# Fitting an antibody Fv to the ribonuclease VapC

A glutamate on a helix of the ribonuclease VapC, from Verrucomicrobiota, is the landmark of this site, with heavy-chain loops of the starting antibody Fv gathered around it. Nothing here was measured experimentally: all structures and binding outcomes are computational predictions.

Target: MIGCLLDTGPLVTLLDRAEPEHASVSNFLSHFQGYRLLTTGAVITEAFHFLSDVREGPERLVSFLAESATEVYDAFGPAALSTAARLMAKYADRPMDFADATLVWLAEQTGTDRVLTLDRRGFRAYRFGRSRRFHLVLDA

Starting Fv: VH: QVQLQQPGAELVKPGASVKLSCKASGYTADFLSMNWVKQRPGQGLEWIGNISTIYDSTHYNEKFKNKATLTVDTSSSTAYMQLSSLTSDDSAVYYCANISNKFAYWGQGTLVTVSA VL: DIVMTQAAPSVPVTPGESVSISCRSSKSFDNEYGVSILYWFLQRPGQSPQLLIYRTSDRYSGVPDRFSGSGSGTAFTLRISRVEAEDVGVYYCLQLYGGLSTFGAGTKLELK

Modelled complex:
Amino acid sequence: MIGCLLDTGPLVTLLDRAEPEHASVSNFLSHFQGYRLLTTGAVITEAFHFLSDVREGPERLVSFLAESATEVYDAFGPAALSTAARLMAKYADRPMDFADATLVWLAEQTGTDRVLTLDRRGFRAYRFGRSRRFHLVLDA
Amino acid sequence: QVQLQQPGAELVKPGASVKLSCKASGYTADFLSMNWVKQRPGQGLEWIGNISTIYDSTHYNEKFKNKATLTVDTSSSTAYMQLSSLTSDDSAVYYCANISNKFAYWGQGTLVTVSA
Amino acid sequence: DIVMTQAAPSVPVTPGESVSISCRSSKSFDNEYGVSILYWFLQRPGQSPQLLIYRTSDRYSGVPDRFSGSGSGTAFTLRISRVEAEDVGVYYCLQLYGGLSTFGAGTKLELK
Repeated sequence: MIGCLLDTGPLVTLLDRAEPEHASVSNFLSHFQGYRLLTTGAVITEAFHFLSDVREGPERLVSFLAESATEVYDAFGPAALSTAARLMAKYADRPMDFADATLVWLAEQTGTDRVLTLDRRGFRAYRFGRSRRFHLVLDA
Repeated sequence: QVQLQQPGAELVKPGASVKLSCKASGYTADFLSMNWVKQRPGQGLEWIGNISTIYDSTHYNEKFKNKATLTVDTSSSTAYMQLSSLTSDDSAVYYCANISNKFAYWGQGTLVTVSA
Repeated sequence: DIVMTQAAPSVPVTPGESVSISCRSSKSFDNEYGVSILYWFLQRPGQSPQLLIYRTSDRYSGVPDRFSGSGSGTAFTLRISRVEAEDVGVYYCLQLYGGLSTFGAGTKLELK
């Protein structure tokens, strides 16, 4: 399965012009149209939280998910939750938050090794499957 | 239920400008991007450009860079294309289309006739 | 800029036959995953175009499974098995790369 995992950071950064990296993330995503984006409910929940104070932030998030056709995976089942808890314990020194753990779980479910994230320190350290590394697409 | 509504026809004189509208309705949230497409009678489809409100970007086919100007009024959910310095070569049907990763919605087209 | 070529301006078919419609690009537009973003549209006489295939091979909702898309690199194909009368019209490919799009010139499907 070919695609790119979408983290909370780039979503919030795209939709909030006040973010320091807004211009670079917006430009990258404008060229990423037509590509397959995957994320989890945990990431979407987190994005709604951060965008609640941004003018039209929640509405623009819904519109982005629809037009990009971003696939949102349910990561709240018992197997996914157990995996997330193990990952958060394994990476407690970072620390790994729950949304990041669900993206690593999604990488295992789909074989997707590419991630759109601003958490470079975390995702450079995380592994999935048999010690597979992530490719951070914003690293140019 | 999603609809892109365009006026049926515009009659304009050579050398003038015209501003074509495309009003979106039936979306769960407002549209974020719009494409414009030209089709002369009996001929194929020609992409003019795209405007995106989420990416704050506009892209033009090089052929149309000095002919077309794309704008969006988000408050009225309406996309616009202005065509300038009209000639008989600009006589065509012009479609608006919201072409996304997984769907495409098309307007019915506006017939622009450039006639002295 | 990428040029999209549909070499056959028309293709005559007998109902029930299968047909392939070709679309070729002047250069590759694969993304970093090796996936080309290519759409297929059908325009019936007097109508706006309608989407058949997105992302080279994915059928749009409600499109019959006798339509299939394939291809990579510079060569793409729309296959229509068991052609029906409602399939008459002009088929266009559309590529998307780097924010820019280009239509092929179209291929008219005609029943004999």

That glutamate is E67. Target residues carry no prefix, while H: and L: mark the antibody's heavy and light chains, each numbered sequentially. Every variant is compared with the parent sequence, meaning the best design up to that point.

## 1. H:I54→Q and H:D56→Q

Both edits fall in CDR-H2, where H:I54 rests against L14, L15 and R60, and H:D56 forms a salt bridge with R17. By the score, this variant is far inferior.

It cannot be placed reliably on the target. Glutamine supplies neither a branched hydrophobic surface for the leucines nor a charge for the arginine, so either substitution could be responsible.

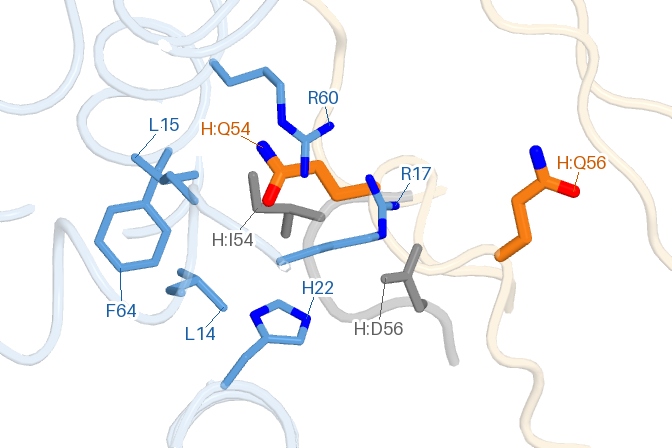
H:I54→Q and H:D56→Q overlaid on the parent pose near L14, L15, R17 and R60, with old side chains gray, new ones orange and target residues blue. The close-ups each come from a single predicted structure, whose polar contacts are dashed; some don't hold up in repeat predictions, and the text doesn't count them.

## 2. H:S33→H and H:T53→Y

H:S33 in CDR-H1 hydrogen-bonds to E67, while H:T53 in CDR-H2 only grazes R17 and R60. The pair scores as inferior to the parent sequence.

The resulting pose is uncertain. Both edits put rings where small hydroxyl side chains stood, which suggests crowding, although their effects cannot be separated.

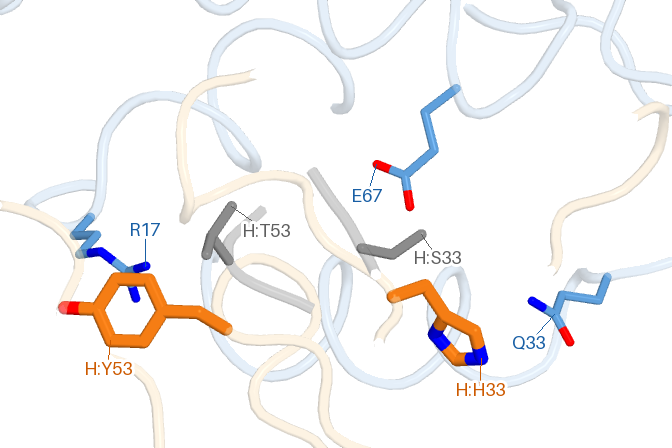
H:S33→H and H:T53→Y with R17, Q33 and E67.

## 3. H:Y55→R and L:Y33→E

H:Y55 in CDR-H2 lies against L14, L29, S30 and F64 and makes a backbone hydrogen bond with S26. L:Y33 in CDR-L1 contacts I2 and R114. Replacing both tyrosines gives a far inferior score.

No dependable binding mode emerges. Arginine seems a poor match for the largely hydrophobic patch around H:Y55, but the light-chain edit may contribute too.

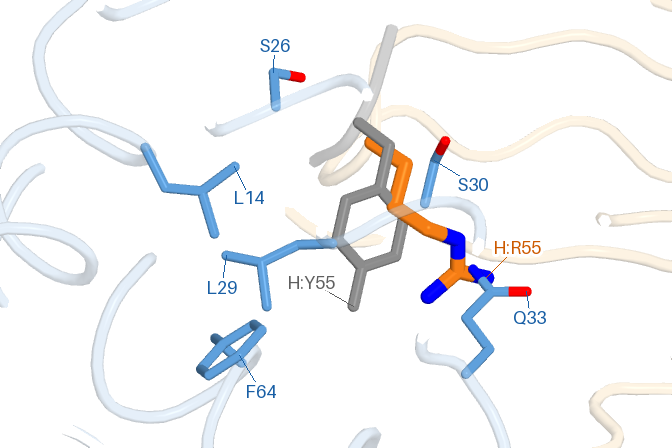
H:Y55→R superimposed on the parent pose among L14, S26, L29, S30 and F64.

## 4. H:Y55→S and H:N101→K

Here the tyrosine over L14, L29 and F64 changes together with H:N101 in CDR-H3, which hydrogen-bonds to the backbones of G34, E67 and S68. The score ranks this variant far below the parent sequence.

Its placement is unresolved. Serine would leave the hydrophobic patch uncovered, and lysine cannot both donate and accept hydrogen bonds as an amide does. Either loss might be enough.

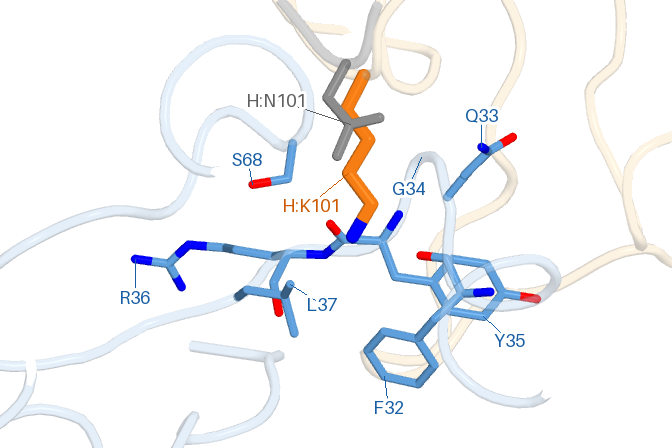
H:N101→K laid onto the parent pose near Q33, G34, Y35 and S68.

## 5. H:D56→P

This edit replaces only the aspartate paired with R17. The variant proves far inferior by the score.

Again the model offers no trustworthy pose. Proline restricts the loop backbone, but it also shares a feature with the glutamine of variant 1: neither is charged. Losing the salt bridge is a plausible common explanation.

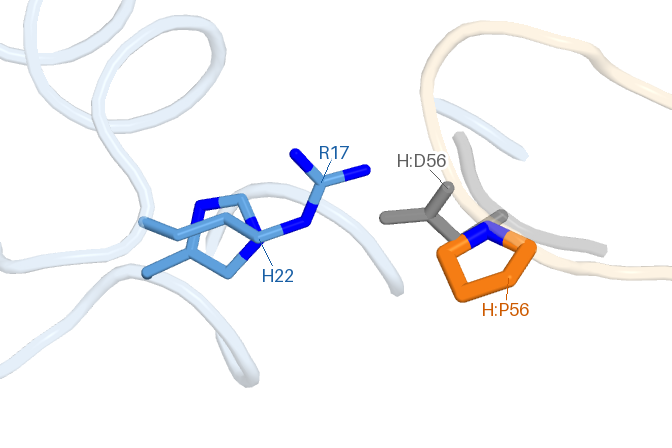
H:D56→P overlaid on the parent pose beside R17 and H22.

## 6. H:I54→T and L:E32→M

H:I54 is the contact for L14, L15 and R60, whereas L:E32 in CDR-L1 merely brushes the target's F32. Together the edits score as far inferior, so the starting Fv remains the parent sequence.

The new contacts cannot be assigned with confidence. Threonine keeps isoleucine's branching but is smaller and more polar. Read alongside variant 1, this suggests that the leucines need a hydrophobic partner, though neither variant changes H:I54 alone.

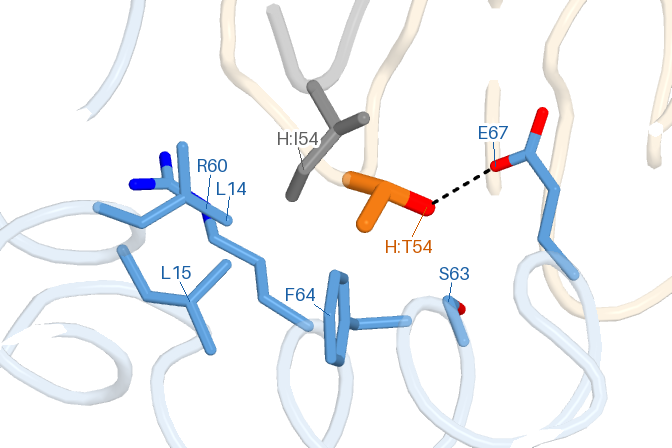
H:I54→T with L14, L15, R60 and F64.

## 7. H:S33→Y and L:Y33→D

The heavy-chain serine hydrogen-bonds to E67, and the light-chain tyrosine leans on I2 and R114. By the score, the combination is inferior.

The pose is too uncertain to interpret. As in variant 2, a ring replaces H:S33, hinting that space beside E67 is limited. The pairing leaves the aspartate's own effect unknown.

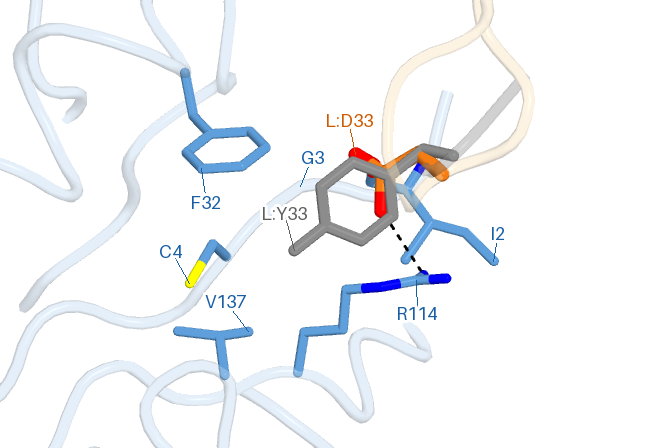
L:Y33→D near I2, F32 and R114.

## 8. H:T28→G and H:N101→Q

H:T28 in CDR-H1 has no persistent target contact, while H:N101 bonds to backbone groups of G34, E67 and S68. This variant is far superior by the score and becomes the parent sequence.

H:G28 makes no steady contact either, and H:Q101 only skims G34, Y35, E67, S68 and A69. Elsewhere, H:T53 gains a backbone hydrogen bond with R60, and H:Y55 settles against S26. The edited residues' own contacts do not explain the gain. Glycine's flexibility or glutamine's longer reach may let the loops seat differently, but neither edit can take the credit alone.

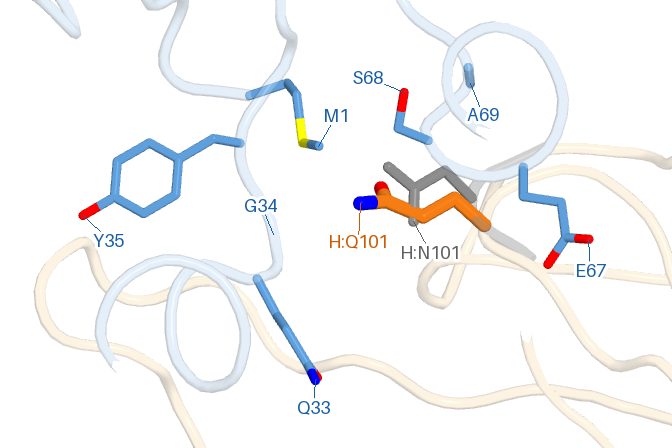
H:N101→Q with G34, Y35, E67, S68 and A69.

## 9. H:F31→S and H:F103→W

H:F31 in CDR-H1 lightly touches E67, and H:F103 in CDR-H3 sits against A66 and E67. The result is inferior by the score.

Tryptophan keeps the same partners, and serine grazes S63 and E67. CDR-H2 gains contacts with E67, F64 and H22, and H:D30 no longer sits near the like-charged E56. However, S63 loses its backbone hydrogen bond with H:D30 and its contact with H:L32. Loosening CDR-H1 from this helix may outweigh the gains.

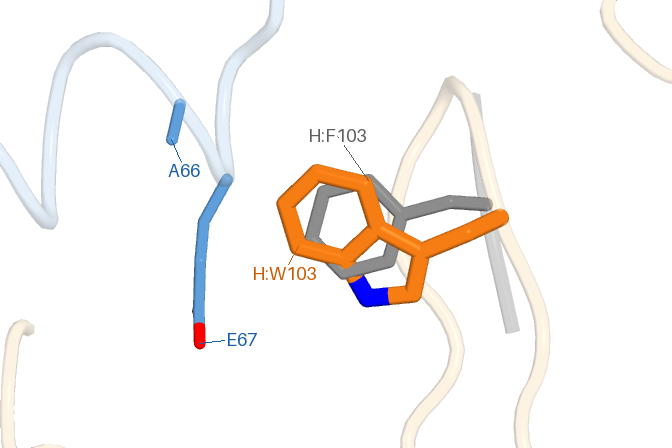
H:F103→W against A66 and E67.

## 10. L:L96→R

In the parent sequence, this CDR-L3 leucine makes only glancing contact with Q33. Arginine gives an inferior score.

It engages Q33 no more closely, and the backbone hydrogen bond between H:D30 and S63 disappears. A long, charged side chain with no acidic partner may disturb how the Fv sits, though the local contacts reveal little.

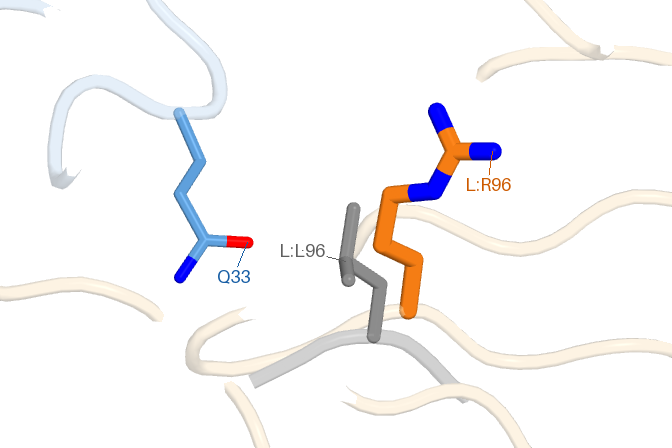
L:L96→R beside Q33.

## 11. L:Y33→D

The tyrosine now lies against I2, Y35 and R114 and hydrogen-bonds to the latter two. Made alone, the edit is superior by the score and is carried forward.

Aspartate retains the contacts with I2 and Y35, including the hydrogen bond to Y35, and forms a salt bridge with R114. Charge complementarity probably explains the gain. The same edit appeared in variant 7, where H:S33→Y or the earlier parent sequence may have masked its benefit. Likewise, the glutamate of variant 3 was never tested alone.

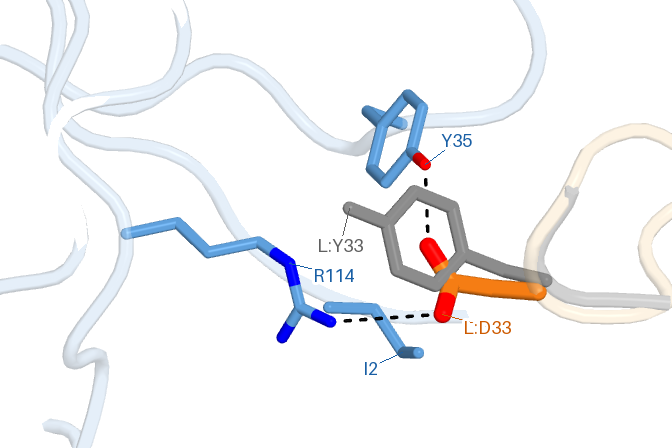
L:Y33→D with I2, Y35 and R114.

## 12. L:I37→Y

L:I37 in CDR-L1 rests on the target loop at G34. The score puts the tyrosine variant down as far inferior.

The ring contacts Q33 and G34 and hydrogen-bonds to the G34 backbone, while H:Q101 gains a bond to the S68 backbone. Yet L:D33 loses both its R114 salt bridge and its Y35 hydrogen bond, and L:V35 leaves G34. The larger residue apparently props the loop away from more valuable partners.

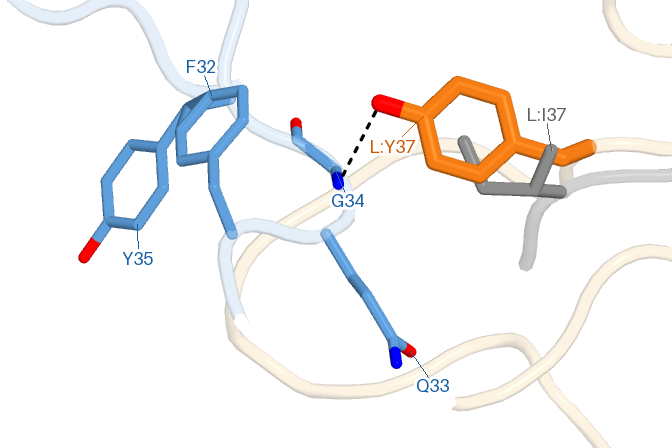
L:I37→Y near Q33, G34 and Y35.

## 13. H:S100→P and L:D30→E

H:S100 in CDR-H3 lies against E67, and L:D30 in CDR-L1 has no lasting target contact. Superior by the score, this variant takes over as the parent sequence.

Proline keeps the E67 contact, and L:E30 stays clear of the target. CDR-H1 shifts its hold: H:Y27 meets V62 and A66, and H:G28 replaces H:D30 in backbone hydrogen bonding with S63, while H:L32 releases S63 and F64. Proline may stiffen CDR-H3 in a useful shape, but the two edits are not tested separately.

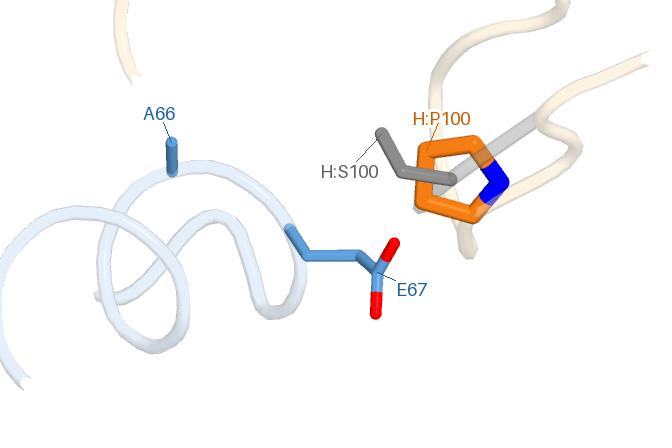
H:S100→P beside A66 and E67.

## 14. L:G98→E

This CDR-L3 glycine just brushes the target's H31. With glutamate, the variant is far inferior by the score.

The contact with H31 remains marginal, and CDR-H1 reverts: H:Y27 and H:G28 lose their new contacts, while H:D30 and H:L32 recover their old ones. Glycine may permit a backbone shape that glutamate disfavors, but the contacts do not show how that would reach the heavy chain.

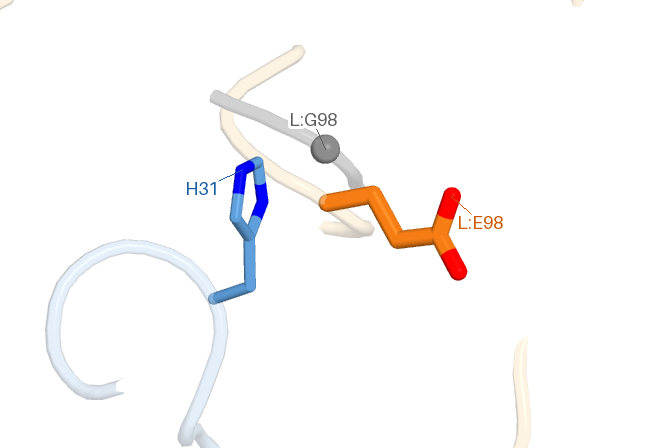
L:G98→E beside H31.

## What this target wants from a binder

The best design is variant 13, carrying H:T28→G, H:S100→P, H:N101→Q, L:D30→E and L:Y33→D. It is far superior to the start by the score, and its interface is modelled with confidence.

Final Fv: VH: QVQLQQPGAELVKPGASVKLSCKASGYGADFLSMNWVKQRPGQGLEWIGNISTIYDSTHYNEKFKNKATLTVDTSSSTAYMQLSSLTSDDSAVYYCANIPQKFAYWGQGTLVTVSA VL: DIVMTQAAPSVPVTPGESVSISCRSSKSFENEDGVSILYWFLQRPGQSPQLLIYRTSDRYSGVPDRFSGSGSGTAFTLRISRVEAEDVGVYYCLQLYGGLSTFGAGTKLELK

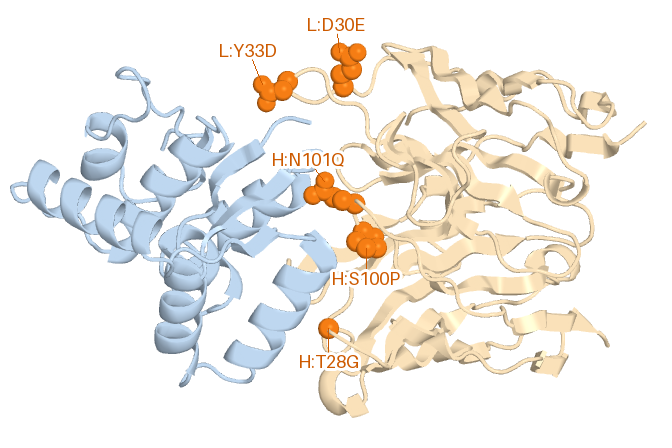
The final complex, with the target pale blue, the binder pale orange and side chains that differ from the start as orange spheres.

The predictions favor a hydrophobic center, with H:I54 against L14 and L15 and the aromatic H:Y55 against L14 and L29. They also favor aspartates facing the target's arginines, H:D56 at R17 and L:D33 at R114. These charged positions have the most direct support, since each was changed alone.

Around E67, the preferred model uses compact residues: H:S33 and H:N98 for hydrogen bonds, and H:P100 for close contact. Along the same helix, H:Y27 covers V62 and A66, H:F31 lies across E56, E59, R60 and S63, and H:G28 makes a backbone bond with S63. H:Q101 offers an amide to the G34 backbone, and H:K102 pairs with E71.

On paired evidence, the predictions disfavor rings at H:S33 and polar or charged replacements for H:I54 and H:Y55. Single edits argue against proline at H:D56, tyrosine at L:I37, arginine at L:L96 and glutamate at L:G98. New contacts appear worthwhile only when the salt bridges and the hold on the E67 helix survive.